Researcher: The target is a CBS domain-containing protein from Bacillota, with this sequence: MNILVLLIPKSQVEFVEDTFTIRQTIEKMSHHHYSAIPVINGKGEYVGTIKEGDLLWYIKENCDLNYKNAEHICIKEINRIKDNIAINSRQTVEELLDLSMEQNFIPVVDDFNHFIGIVTRKSIIKYLIKNKN

The starting antibody Fv is: VH: QVQLVQSGAEVKKPGASVKVSCKASGYTFTSHGIVWVRQAPGQGLEWMGDLNPKNGETFYSENFKGRVTMTRDTSTSTVYMELSSLRSEDTAVYYCARDDYGILSFAHWGQGTLVTVSS VL: DIQMTQSPSSLSASVGDRVTITCQASQDIYKILSWYQQKPGKAPKLLIYYAASLEDGVPSRFSGSGSGQDYTLTISSLQPEDFATYYCLQYLDDDRTFGQGTKLEIK

Predicted complex (target, then binder):
Amino acid sequence: MNILVLLIPKSQVEFVEDTFTIRQTIEKMSHHHYSAIPVINGKGEYVGTIKEGDLLWYIKENCDLNYKNAEHICIKEINRIKDNIAINSRQTVEELLDLSMEQNFIPVVDDFNHFIGIVTRKSIIKYLIKNKN
Amino acid sequence: QVQLVQSGAEVKKPGASVKVSCKASGYTFTSHGIVWVRQAPGQGLEWMGDLNPKNGETFYSENFKGRVTMTRDTSTSTVYMELSSLRSEDTAVYYCARDDYGILSFAHWGQGTLVTVSS
Amino acid sequence: DIQMTQSPSSLSASVGDRVTITCQASQDIYKILSWYQQKPGKAPKLLIYYAASLEDGVPSRFSGSGSGQDYTLTISSLQPEDFATYYCLQYLDDDRTFGQGTKLEIK
């Protein structure tokens, strides 16, 4: 099974660049009500996932951080607890089941680690339900 | 500025081989696949195969498997397509294009190379 | 291989007309389809990717639609520079296949 059939392509996915500030990232996640968001570098490569917990932990560790100071700190400086594991666009759906138990979304990359989109836990579950009797 | 510049037109006899080059610039050569597409006079576009410049892996169309060989030289950022056992129906313009996985399509193309096969 | 059938093979239209070109896939391609414009003596130019996403720098009079097996390219108000041949491409299968092309002549 080609995982591209489940793909939500990059053009339809909200993501942040690793040059985004903490403020920009919070605003984008808040606007879209996201608890986690993919991070891409300037070459279009997947570099990780920022989660609300990562941001909360950073704020807790930095007592003088405020909304204005958050304009000066790039998300590159945030320690990420656990990045969502990406899969290659040419892999099959079977590996997705194990990852879907761990991650709400699965980043999809090409052979060059370019971010091409995501597969969501919801879309995987809908696919499995549709393809059962 | 992504740019793909191909070698010049060629005239070949049936049974010969042709090797067309495609020099890439304006991006990291090993960061994207390269595809080859041909177009016979007055006809449509036909995908021939692709090459991964990072590791040299190739995948060929069944229509050309056994006659086509794609290679690359990372030191010159150049991909080559060689077609052997040429026939008159191989007369076509041969294009290279960059494989843009982020948009699942081919956004950057070379200028094309006319190969004429005549007796 | 996934077969791509374009309609019509050719058409003539006047400046300002609305033009529709269709592609039919032999199986569901899940919107993993792009549209290209090719002018005589030139390389193809990407117009639309993922069935409906407009490539940067392409005029907004170009639009794409469709799902499953049936896809459409629309030019809402034809301009003289739109004289060209148009191709669809399916990118789902590793054996990429183009439609046979639609030649658009402007009168």

Modeller: Every structure here is predicted, and every outcome is computed from those modelled interfaces rather than measured.

Researcher: Numbering each chain sequentially, the first step is heavy S105A, in CDR-H3. What happens?

Modeller: It ranks about level with the start. Neither serine nor alanine keeps a contact with the target, and the starting design remains the current lead.

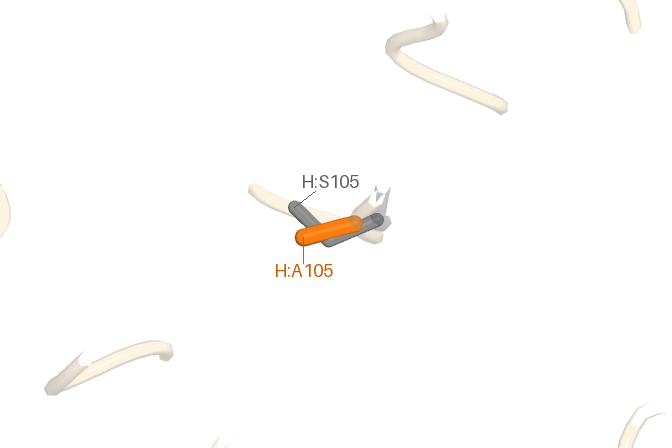
Heavy S105A has no target residue near enough to draw; close-ups show old side chains in gray, new ones in orange and target residues in blue. In every panel, a dashed line is a polar contact in that particular model; only those that persist from model to model count as bonds in the text.

Researcher: What about heavy Y101W, in the same loop?

Modeller: Predicted affinity decreases. Tyrosine rests against target D110 and I116, whereas the tryptophan variant cannot be placed reliably. The double ring may be too bulky, and tyrosine stays.

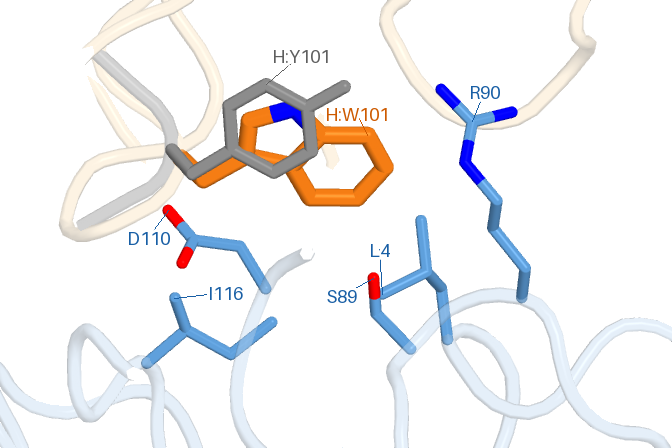
Heavy Y101W with target L4, S89, R90, D110 and I116.

Researcher: And heavy Y101I?

Modeller: That scores below the current lead. No dependable arrangement replaces tyrosine's contacts, perhaps because isoleucine is shorter and branches close to the backbone.

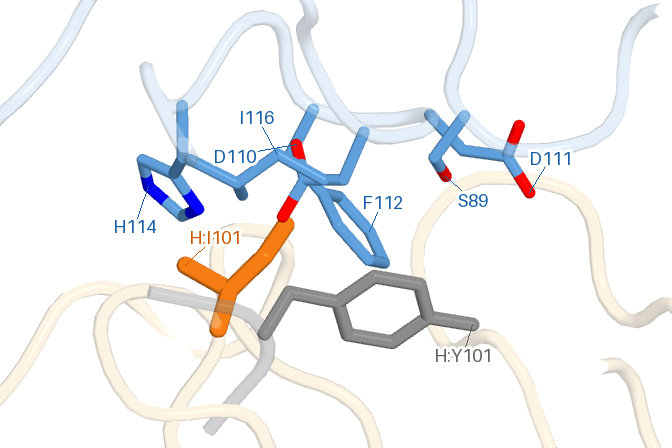
Heavy Y101I laid onto the earlier design's pose, with target residues including S89, D110 and I116.

Researcher: What do heavy H32Y and heavy G102S do together?

Modeller: The pair ranks higher and becomes the current lead. In CDR-H1, tyrosine lies against target H114, as histidine does. In CDR-H3, glycine only grazes target K10, F115 and I116, while serine settles against I116. Slightly fuller packing may help, but neither mutation can be credited alone.

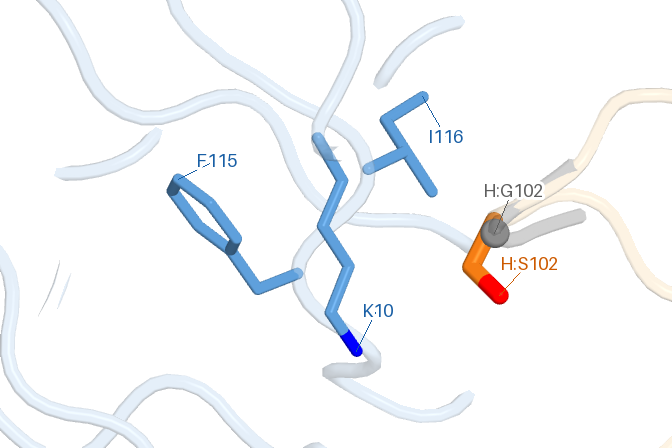
Heavy G102S with target K10, F115 and I116.

Researcher: How does heavy N52I fare, in CDR-H2?

Modeller: It is expected to be a far weaker binder and is dropped. Asparagine sits against target F112; with isoleucine, the binding geometry is uncertain. Target D111 is nearby, so the site may need a small polar group despite its aromatic neighbour.

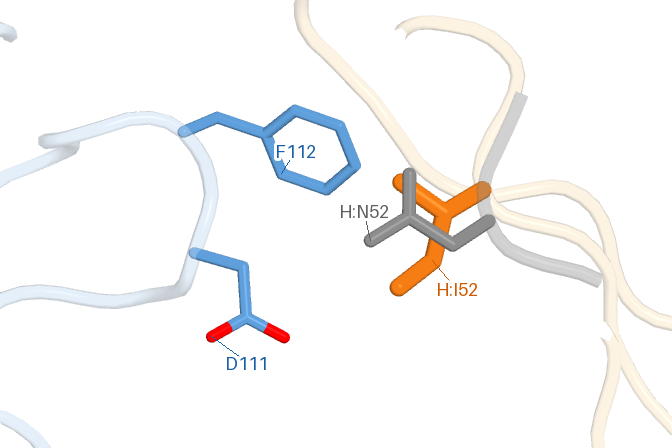
Heavy N52I with target D111 and F112.

Researcher: What about light L92D, in CDR-L3?

Modeller: Predicted affinity decreases sharply, so leucine stays. It has a backbone hydrogen bond with target N2, while the aspartate variant finds no convincing fit. A charge near hydrophobic target L4 and V5 is plausibly costly.

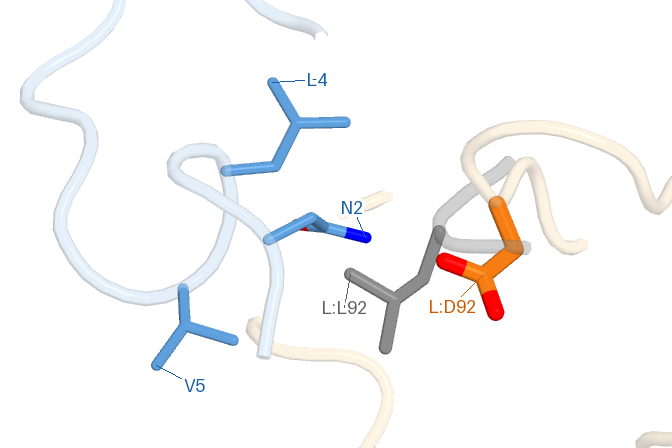
Light L92D laid onto the earlier design's pose, with target N2, L4 and V5.

Researcher: And heavy K54F with light Y30V?

Modeller: They score far below the current lead. The CDR-H2 lysine leans on target F112 and the CDR-L1 tyrosine on target V5, but neither replacement can be positioned with confidence. Losing lysine's flexibility, tyrosine's reach or both could be responsible.

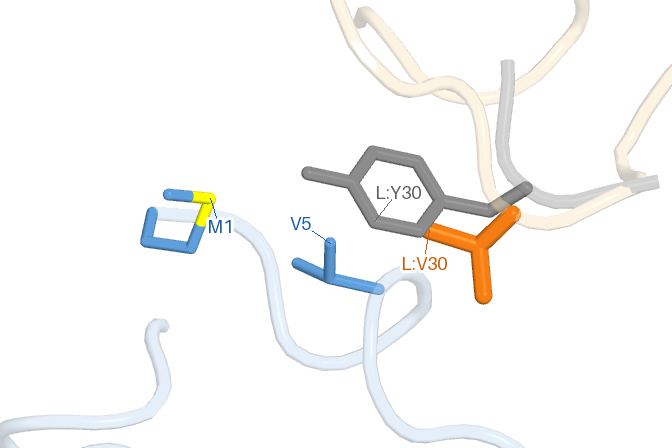
Light Y30V with target M1 and V5.

Researcher: What does light Y50G do, in CDR-L2?

Modeller: It is expected to reduce affinity greatly and is discarded. Tyrosine covers target P9 and Q12, whereas glycine leaves the complex poorly defined. Aromatic rings pack well against proline, and removing that surface probably explains the loss.

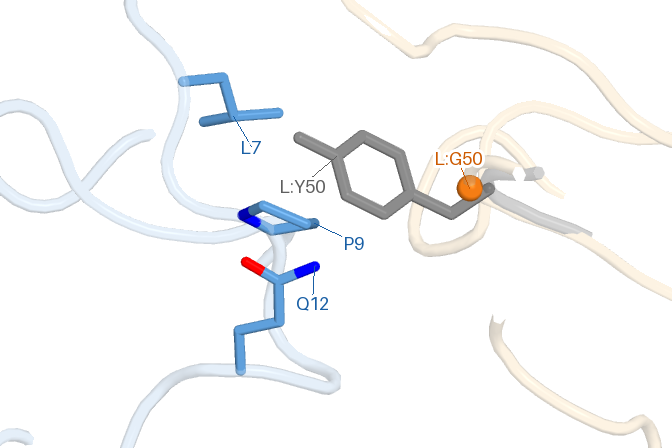
Light Y50G with target L7, P9 and Q12.

Researcher: How about light Y91F, in CDR-L3?

Modeller: Predicted affinity increases, and the mutation joins the current lead. Both rings only brush target L4, so the contacts do not explain why removing the hydroxyl helps.

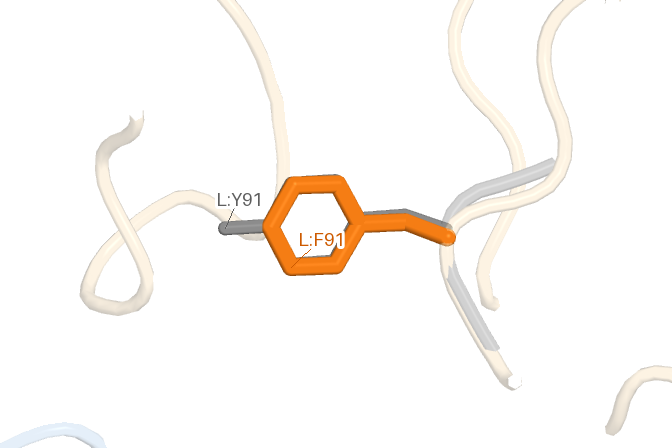
Light Y91F, with no target residue near enough to draw.

Researcher: What follows from heavy Y101F with heavy S102K?

Modeller: The pair ranks much lower and is set aside. In the current lead, heavy Y101 meets target S89, D110 and I116, while heavy S102 now just skims target K10, F115 and I116. The variant has no trustworthy placement. Lysine might crowd the site or repel target K10, though the lost tyrosine hydroxyl could also matter.

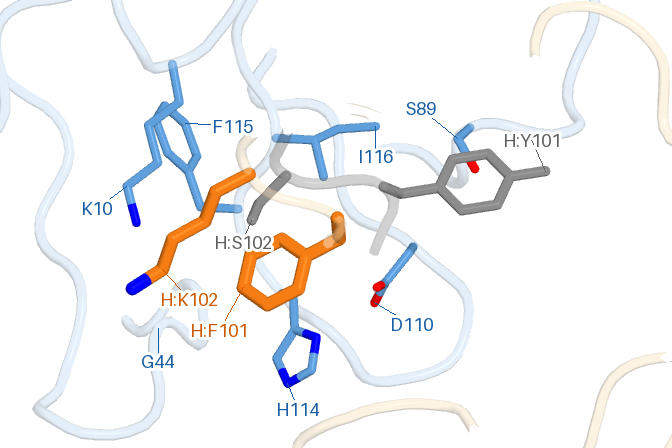
Heavy Y101F and S102K with target residues including K10, S89, D110 and I116.

Researcher: And light Y30F?

Modeller: Predicted affinity is essentially unchanged, so tyrosine stays. Either ring lies against target V5, suggesting that the hydroxyl adds little.

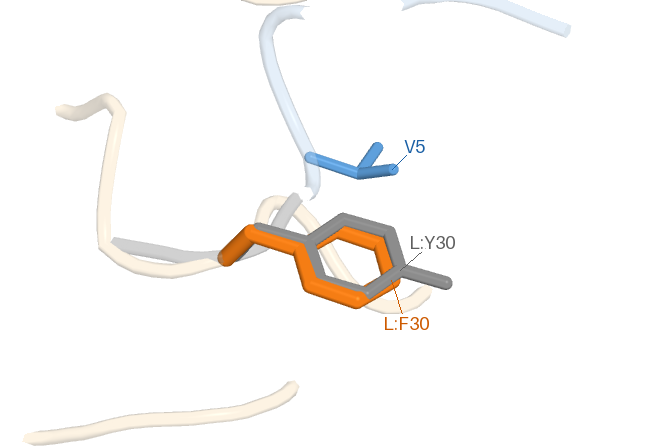
Light Y30F with target V5.

Researcher: What about heavy Y101M?

Modeller: It scores above the current lead and is carried forward. Methionine keeps the contacts with target D110 and I116 and trades target S89 for L4. Its flexible, unbranched chain may fit between these hydrophobic residues in a way that tryptophan and isoleucine cannot.

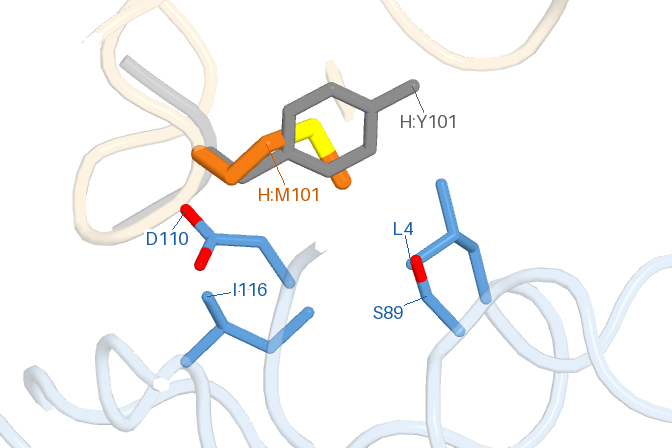
Heavy Y101M with target L4, S89, D110 and I116.

Researcher: How does light L33V fare, in CDR-L1?

Modeller: It ranks about the same and is not kept. Neither hydrophobic side chain engages the target consistently.

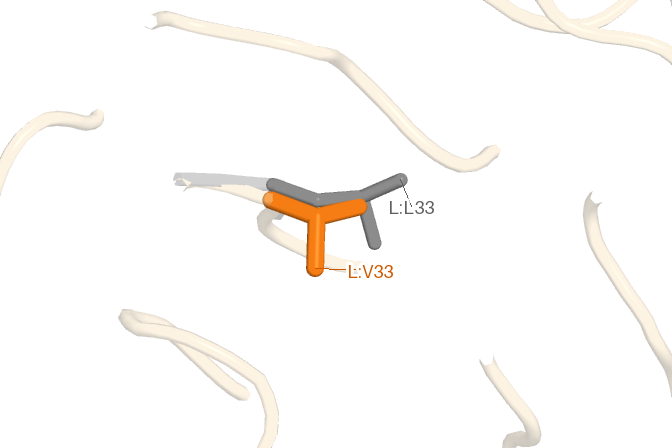
Light L33V, with no target residue within drawing range.

Researcher: And light A52N, in CDR-L2?

Modeller: It scores level with the current lead, which stands. Alanine has no lasting contact, while asparagine grazes target Q12. Heavy M101 also loses its contact with target L4, so these changes may be minor or may cancel.

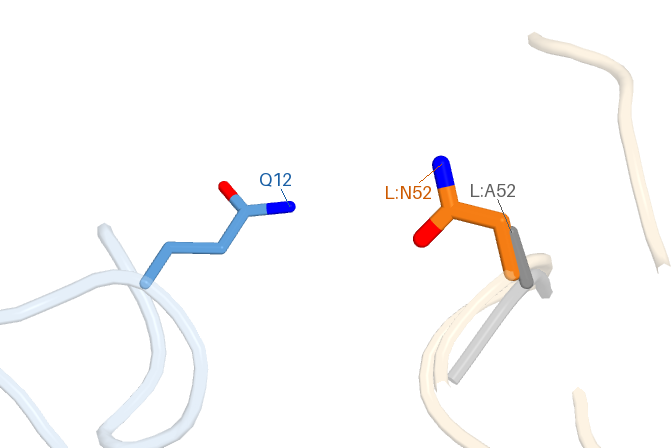
Light A52N with target Q12.

Researcher: What about heavy E57D with light Y30H?

Modeller: Expected affinity hardly moves, and neither is adopted. At heavy 57, in CDR-H2, neither acid holds a target contact. Histidine preserves tyrosine's packing on target V5, suggesting that various rings serve there. The contact between heavy M101 and target L4 again disappears.

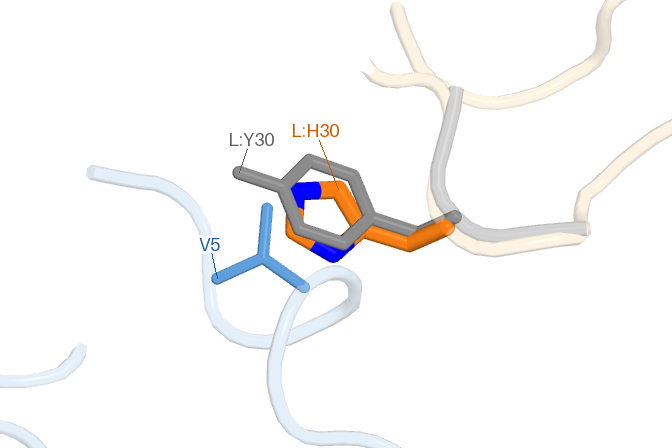
Light Y30H with target V5.

Researcher: What does light S53V do, in CDR-L2?

Modeller: It is expected to enhance affinity and enters the current lead. Serine brushes target S11; valine brushes both S11 and Q12. Extra nonpolar surface may help, though such faint contacts explain little.

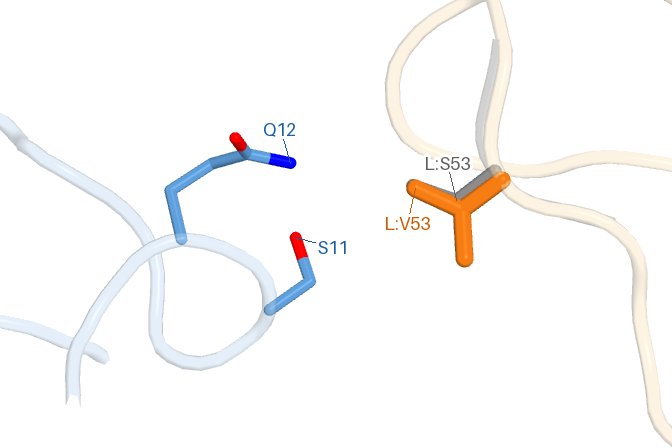
Light S53V with target S11 and Q12.

Researcher: And light A51S, in that loop?

Modeller: The ranking holds steady, so alanine stays. Neither residue maintains contact with the target, leaving the added hydroxyl no evident partner there.

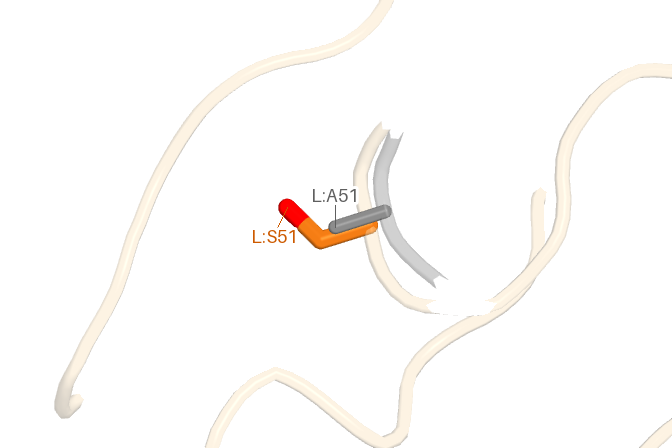
Light A51S, with no target residue close enough to show.

Researcher: Which design ranks highest overall?

Modeller: The one carrying heavy H32Y, Y101M and G102S with light S53V and Y91F. It is expected to be a far stronger binder than the start, although confidence in its modelled interface is moderate. Its sequence is: VH: QVQLVQSGAEVKKPGASVKVSCKASGYTFTSYGIVWVRQAPGQGLEWMGDLNPKNGETFYSENFKGRVTMTRDTSTSTVYMELSSLRSEDTAVYYCARDDMSILSFAHWGQGTLVTVSS VL: DIQMTQSPSSLSASVGDRVTITCQASQDIYKILSWYQQKPGKAPKLLIYYAAVLEDGVPSRFSGSGSGQDYTLTISSLQPEDFATYYCLQFLDDDRTFGQGTKLEIK

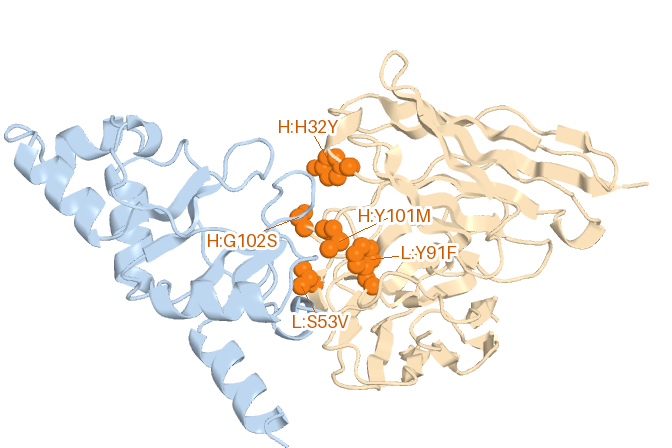
The whole final complex, with the target pale blue, the binder pale orange and side chains that differ from the start as orange spheres.

Researcher: What does this target want from a binder?

Modeller: The predictions favor a heavy chain that embraces the target's D110 to I116 stretch. Heavy Y32 lies against target H114, with which heavy S31 makes a backbone hydrogen bond. Heavy N52 and K54 meet target F112, and the asparagine also hydrogen-bonds to target D111 in the final model, supporting a small polar residue there. Heavy 101 does best with flexible methionine, spanning target L4, D110 and I116, beside a small residue at heavy 102. Heavy E57 forms a salt bridge with target R90 in that model, but its earlier lack of steady contact leaves its importance uncertain.

On the light chain, they favor a ring at 30 against target V5, tyrosine at 50 over target P9 and Q12, and hydrophobic light I32 and L92 against target L4. Light F91 and V53 are preferred at the fringe.

They disfavor tryptophan or isoleucine at heavy 101, isoleucine at heavy 52, aspartate at light 92 and glycine at light 50. Heavy K54F with light Y30V, and heavy Y101F with heavy S102K, are also disfavored, with the evidence applying only to each pair.